# Design review: a minibinder for a Bacteroidota HPt domain

A histidine is the signature residue of this site. The target is an HPt domain-containing protein from Bacteroidota, and such domains typically relay phosphoryl groups through a histidine. Beside it lies a helical surface of hydrophobic side chains with charged edges.

Target sequence: MSLESFPFHPSFDKEYIAELFDNEASYFLEIMEYFFNNIPTEMSELNETFASGDKLGFAKKLHKMSSMLGCVGQIEFSQLCKEVEKTFLQTQEFIIPQQKMIEDLQELLLHIQNDYDKIKMLTDEAQ

Starting binder, 65 residues: SLIKVISKLIEHLIDDKDFELARPILDRFEKRVSDTGDENYPEYKRKLKELYRLIEESEDEYLRQ

In silico complex, binder last:
Amino acid sequence: MSLESFPFHPSFDKEYIAELFDNEASYFLEIMEYFFNNIPTEMSELNETFASGDKLGFAKKLHKMSSMLGCVGQIEFSQLCKEVEKTFLQTQEFIIPQQKMIEDLQELLLHIQNDYDKIKMLTDEAQ
Amino acid sequence: SLIKVISKLIEHLIDDKDFELARPILDRFEKRVSDTGDENYPEYKRKLKELYRLIEESEDEYLRQ
Repeated sequence: MSLESFPFHPSFDKEYIAELFDNEASYFLEIMEYFFNNIPTEMSELNETFASGDKLGFAKKLHKMSSMLGCVGQIEFSQLCKEVEKTFLQTQEFIIPQQKMIEDLQELLLHIQNDYDKIKMLTDEAQ
Repeated sequence: SLIKVISKLIEHLIDDKDFELARPILDRFEKRVSDTGDENYPEYKRKLKELYRLIEESEDEYLRQ
């Protein structure tokens, strides 16, 4: 199937995804599989840094989160993670509260999962 | 082609300085190339080796800054 024709949730940068994956759903699905295999551990570690008061650890986890989100076309949230990390390293303050970052990430992950499931179903049916 | 997509993806990750992520992703696509049994496999293997080297060289350059 063509990624250009898929009605992505607005959080996805569909033009970025189409260009990066040569409009091939199977390549995008491969990266999405990697993402979902790893994201539970990353979210758990992010929560642990917050619970323990390890603000530097939280910022470092945002760096890795930004990279993972970028790979699945979540460009806006990825850039937000980078900005929050950078500002913390410069000022020792988070411009967005840590709990709000976690909550927004959790909501975003639901949207990512929804579209992954739809793309996988459509790709499997085309076979 | 699969090699074109892999190259674009790795270059984007290098541009973002995401070297930790680039290598596991390249490993996944290397396995996919290997499993296809394509007659162009020797050429793909050479290009994959170039991408691994590109990641290593780009990371080394970044760390020297």

All structures and outcomes here are a model's predictions, unverified by experiment. Names such as H63 denote target residues, while binder residues go by position. Each step edits the best design so far, the incumbent.

## Step 1

The edits are K to M at position 4, D to W at 18, E to T at 20 and R to A at 28. What they do to predicted binding is weaken it greatly. The model cannot place this variant reliably. Positions 4 and 28 give up the charges that pair with D22 and E30, and a bulky ring replaces the loop aspartate that hydrogen-bonds to S67. No single cause can be isolated.

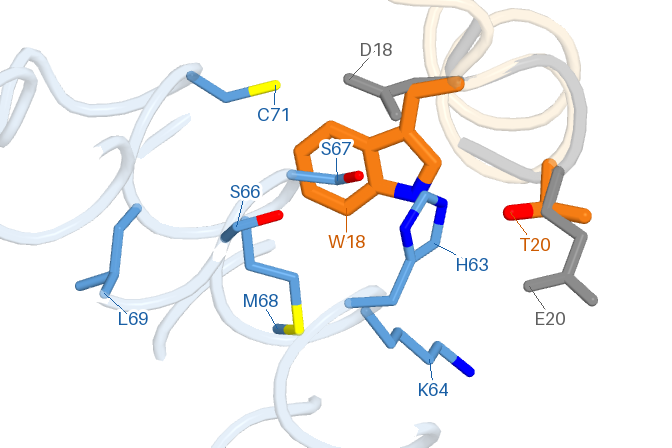
D to W at 18 and E to T at 20, overlaid on the incumbent's pose near H63, K64 and S67, with old side chains gray, new ones orange and target residues blue. Here and below, any dashes link polar atoms that lie close in one sampled model; the text follows the consensus of the predictions, so the two can differ.

## Step 2

With L to F at position 9, the modelled association seems to hold. The ring keeps the first-helix leucine's contacts with L20, F21 and I31 and also reaches C71. This hydrophobic patch apparently accepts extra bulk without rewarding it, and leucine stays.

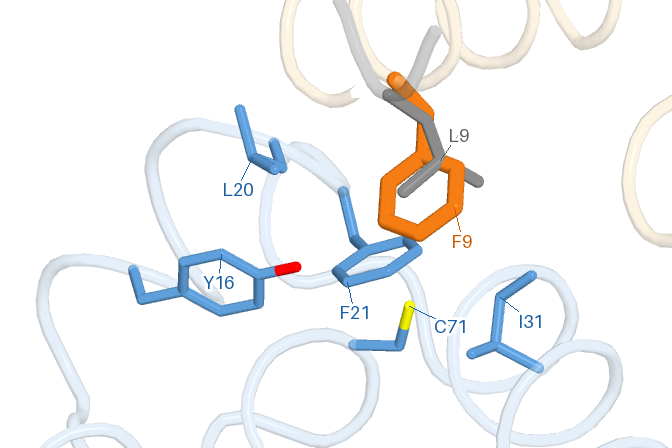
L to F at 9, among L20, F21, I31 and C71.

## Step 3

What L to E at position 54 does, basically, is leave predicted binding as it was. Neither side chain makes lasting target contact from the third helix. A hydrogen bond appears between position 18 and H63, but the edit is not kept.

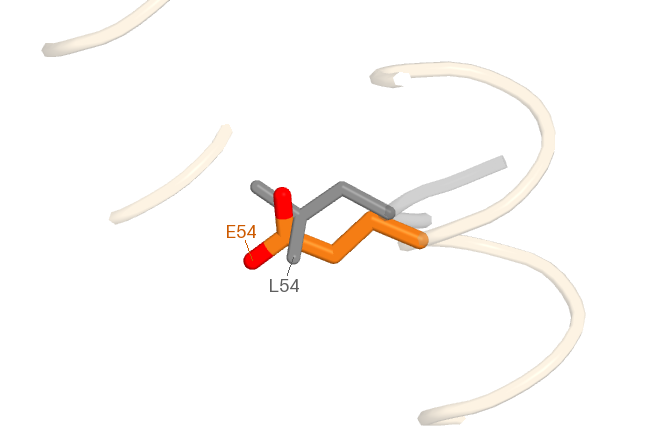
L to E at 54, with no target residue near enough to draw.

## Step 4

Combining L to F at position 9, D to K at 16 and P to W at 24 severely destabilizes the predicted complex. No dependable pose emerges. Since phenylalanine alone is tolerated, suspicion falls on a positive charge near K82, a large ring near Y34, or the combination.

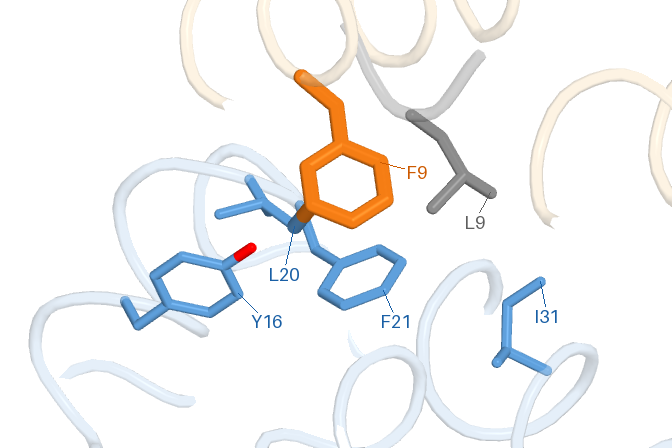
L to F at 9, with Y16, L20, F21 and I31.

## Step 5

What D to M at position 16 does to computed binding is leave it about level. The aspartate at the end of the first helix only grazes K82. Methionine lies against S66, S67 and K82, and a backbone hydrogen bond to H63 appears. The added contact brings no clear gain, so the incumbent stands.

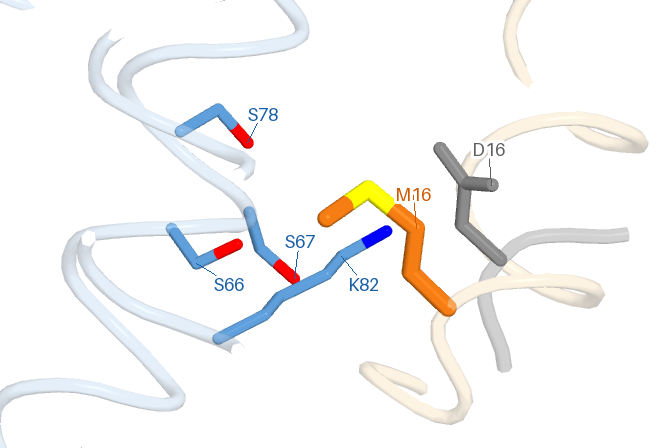
D to M at 16, beside S66, S67 and K82.

## Step 6

With D to M at position 16, E to D at 20, R to F at 28 and F to Y at 29, the predicted association seems to improve. On the second helix, phenylalanine 28 gives up a salt bridge but still covers E30 and Y34, plausibly a good setting for a flat ring. Arginine 32 gains a salt bridge to E33. Methionine rests on S67 and K82, tyrosine 29 makes only light contact, and aspartate 20 makes none that lasts.

Methionine alone is neutral, so the gain seems to need at least one other edit. All four carry forward.

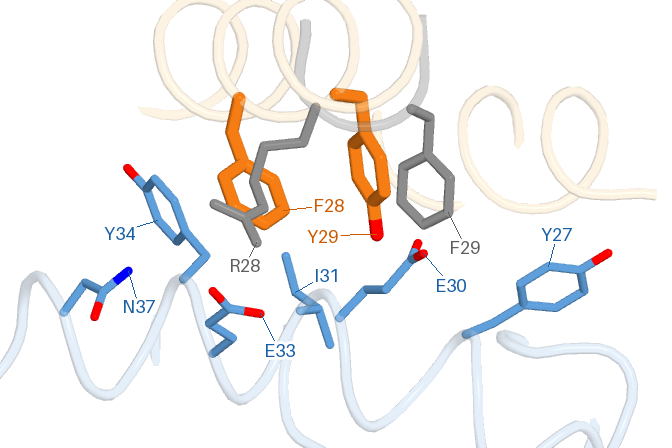
R to F at 28 and F to Y at 29, facing Y27, E30, I31 and Y34.

## Step 7

N to E at position 40 basically leaves expected binding as it was. This loop residue stays clear of the target in both forms. Arginine 32 settles against E30 without evident benefit, and asparagine is retained.

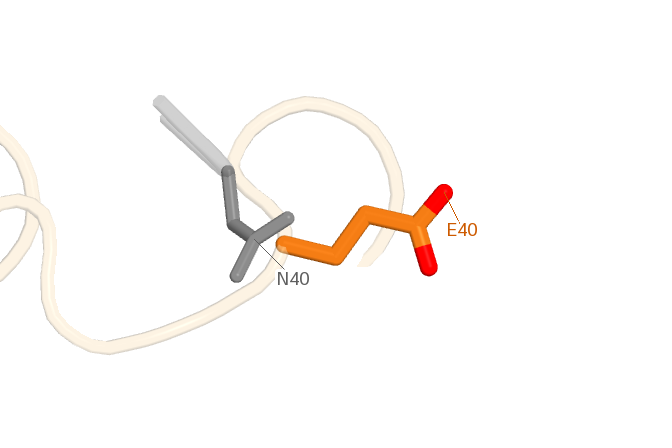
N to E at 40, with no target residue in range.

## Step 8

The edit K to S at position 4 stabilizes the predicted complex. The lysine's salt bridge to D22 goes, and serine merely brushes that residue. Farther along the first helix, histidine 12 trades its hydrogen bond with Y16 for one with the S67 backbone and meets G70, while leucine 13 reaches S67. The shorter side chain may let the helix seat better. Serine joins the incumbent.

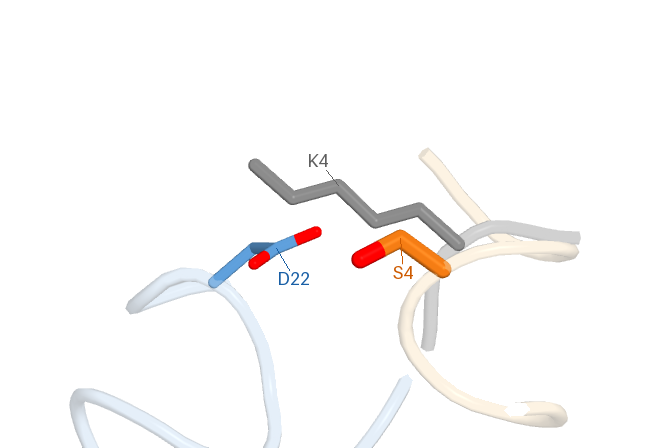
K to S at 4, next to D22.

## Step 9

What Y to M at position 29 does to predicted binding is weaken it. Methionine makes firmer contact with I31 than tyrosine does, but histidine 12 returns to Y16, leucine 13 leaves S67, and lysine 8 loses a salt bridge to E19. The local gain seems to cost the first helix its seating, so tyrosine stays.

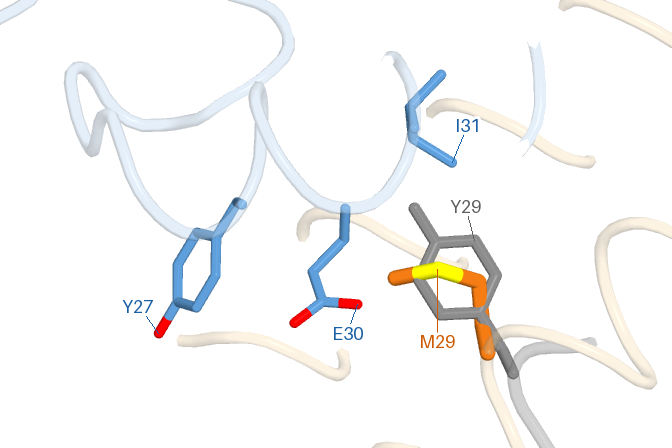
Y to M at 29, near Y27, E30 and I31.

## Step 10

With K to E at position 8, L to Q at 9 and L to M at 13, the modelled association seems to deteriorate sharply. The binder's placement becomes uncertain. Glutamate would face the acidic E19 and D22, which the lysine pairs with, and glutamine would put a polar group in the hydrophobic patch. Either could be costly, and the methionine, replacing a leucine against S67 and C71, cannot be judged separately.

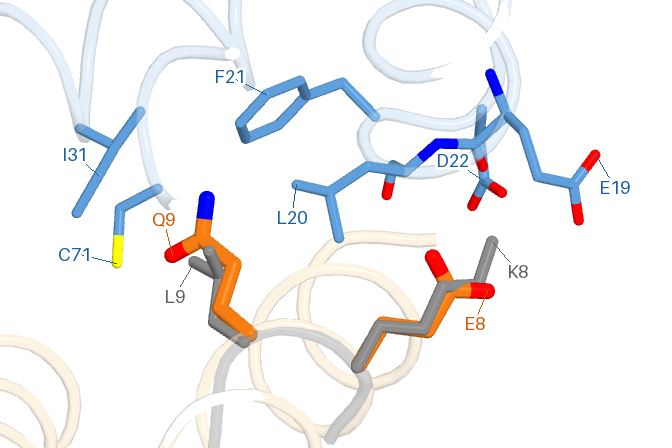
L to Q at 9 and K to E at 8, overlaid on the incumbent's pose by E19, L20, F21 and D22.

## Step 11

What V to L at position 5 does, basically, is reduce predicted binding. Both residues touch F21 and Y27, but with leucine, position 1 loses its backbone hydrogen bond to D22, lysine 8 its bridge to E19, and leucine 9 its contact with F21. The longer side chain probably nudges the helix outward. Valine stays.

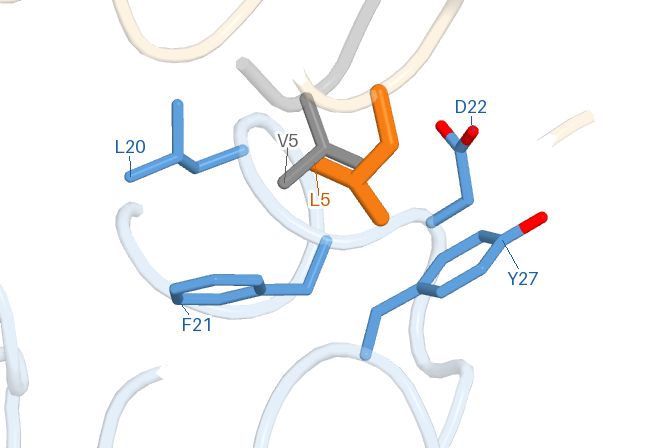
V to L at 5, against F21 and Y27.

## Step 12

Together, K to R at position 8, L to A at 13 and Y to I at 41 leave the computed complex essentially as stable as before. Arginine keeps the bridge to D22, drops the one to E19 and hydrogen-bonds to the L20 backbone. Alanine lets go of S67 and C71, while aspartate 18 gains a salt bridge to K64. Position 41 remains off the interface. Gains and losses may cancel, and nothing is kept.

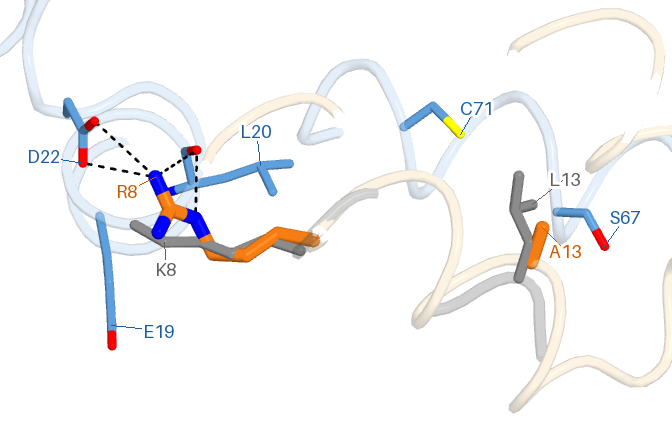
K to R at 8 and L to A at 13, with E19, D22, S67 and C71.

## Step 13

What P to G at position 24 does to predicted binding is strengthen it. Both residues only skim Y34, and leucine 9 loses touch with F21, so the contacts do not explain the gain. Removing proline may relax the second helix. Glycine carries forward.

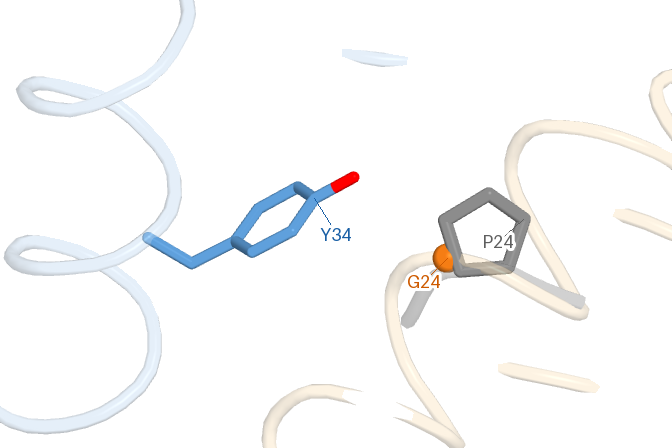
P to G at 24, beside Y34.

## Step 14

With S to N at position 1, L to I at 9, D to G at 18 and F to Y at 28, the predicted association seems to deteriorate badly. Position 1 loses its hydrogen bond to D22, isoleucine exchanges C71 for F21, and tyrosine touches Y34 but not E30. Glycine 18 and histidine 12 both lose hydrogen bonds to S67, and arginine 32 parts from E33. The losses are too widespread to blame on one edit, and the incumbent stands.

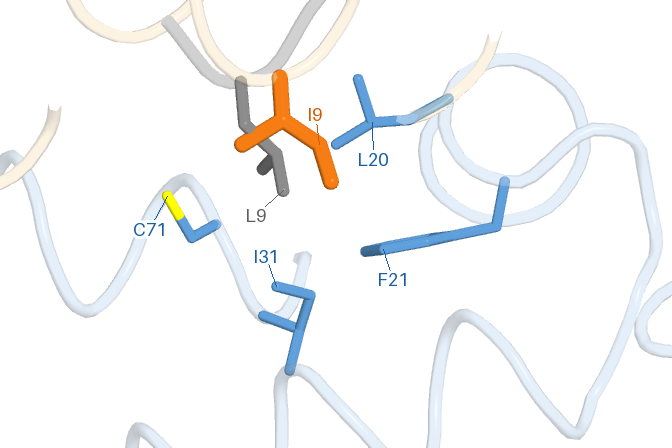
L to I at 9, among L20, F21, I31 and C71.

## Step 15

The edits are V to A at position 5, L to M at 9, D to E at 18 and R to V at 32. Basically, they reduce expected binding drastically. The model finds no trustworthy arrangement. Alanine would cover less of F21 and Y27, methionine and glutamate reshape existing contacts, and valine cannot pair with E30 or E33. Their separate effects are unknown.

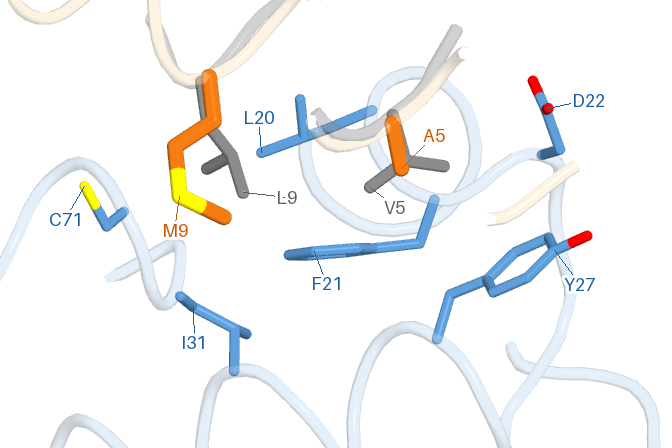
L to M at 9 and V to A at 5, overlaid on the incumbent's pose near L20, F21, Y27 and I31.

## Step 16

Making L to A at position 13, A to G at 22 and K to E at 47 stabilizes the modelled complex. None of the new residues holds a target contact, and leucine 21 leaves M68, but aspartate 18 forms a salt bridge with K64. That bridge also accompanies alanine 13 in step 12, suggesting that a smaller residue lets the loop approach. That step is neutral overall, so alanine cannot take sole credit. All three edits are kept.

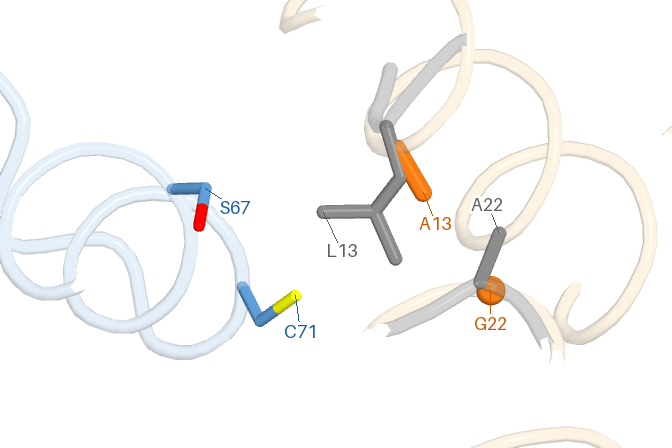
L to A at 13 and A to G at 22, with S67 and C71.

## Step 17

What V to I at position 5, K to R at 8, M to V at 16 and Y to F at 29 do to predicted binding is weaken it greatly. Valine 16 no longer reaches S66 or K82, arginine's hydrogen bond moves from E19 to L20, and phenylalanine keeps the E30 contact. Positions 1 and 2 lose backbone hydrogen bonds to D22 and Y27. This echoes step 11 and may again reflect crowding at position 5. The incumbent stays.

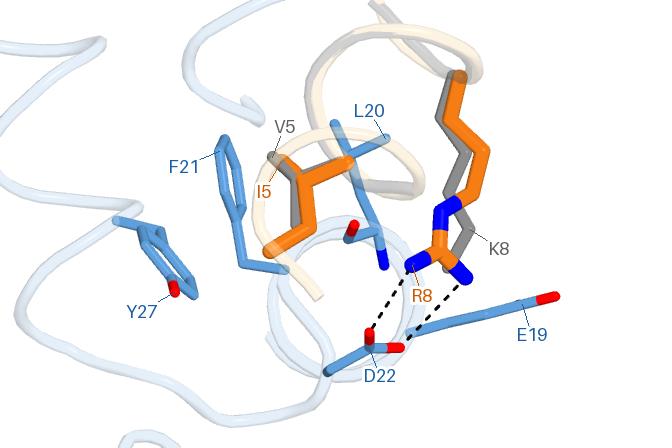
K to R at 8 and V to I at 5, near E19, F21, D22 and Y27.

## Step 18

With L to I at position 2, D to E at 18, G to A at 24 and R to S at 32, the computed association seems to deteriorate steeply. No reliable pose is found. Serine cannot replace the bridges to E30 and E33, and the longer glutamate may misfit between K64 and S67. The edits near Y27 and Y34 could also contribute.

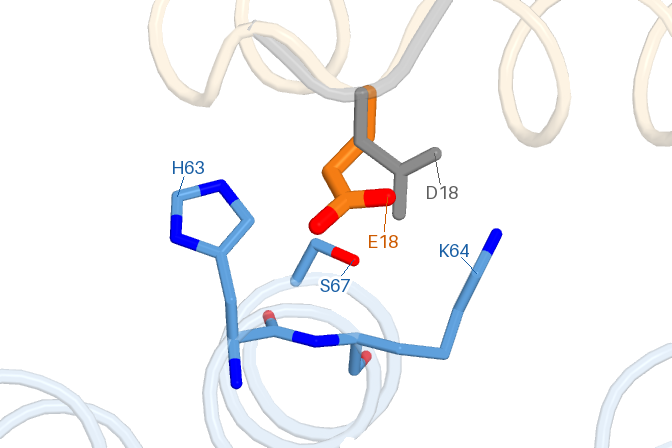
D to E at 18, overlaid on the incumbent's pose beside H63, K64 and S67.

## The resulting design

The best design comes from step 16 and carries the edits of steps 6, 8, 13 and 16. It is predicted to bind far better than the start, with a confidently modelled interface.

Final sequence: SLISVISKLIEHAIDMKDFDLGRGILDFYEKRVSDTGDENYPEYKRELKELYRLIEESEDEYLRQ

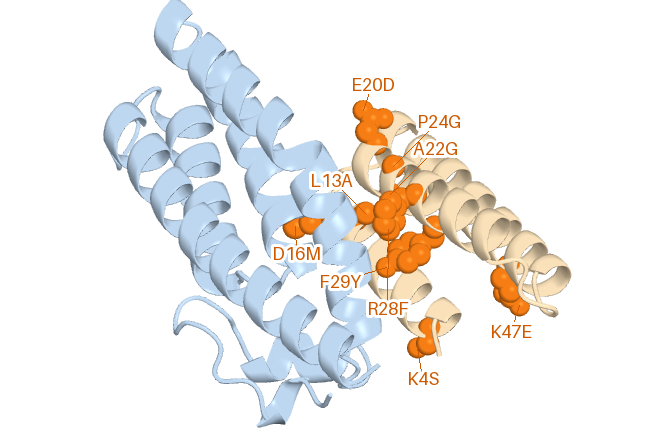
The final complex, with the target pale blue, the binder pale orange and side chains that differ from the start as orange spheres.

## What this target wants

The predictions favor a hydrophobic center: leucine 2 and valine 5 against Y27, leucine 9 against L20, I31 and C71, and leucine 21, isoleucine 25 and phenylalanine 28 around Y34. At the edges they favor complementary charges, with lysine 8 by D22, arginine 32 by E30 and E33, and aspartate 18 by K64. Histidine 12, methionine 16 and aspartate 18 all engage S67.

Small residues help at positions 4 and 24, and possibly at 13. The predictions argue against enlarging valine 5 or replacing tyrosine 29 with methionine. Acid at 8, polarity at 9 and any replacement at 18 or 32 also look risky, though that evidence comes only from combined edits. Extra contacts alone do not ensure a predicted gain, so judge each edit by how the whole interface settles around it.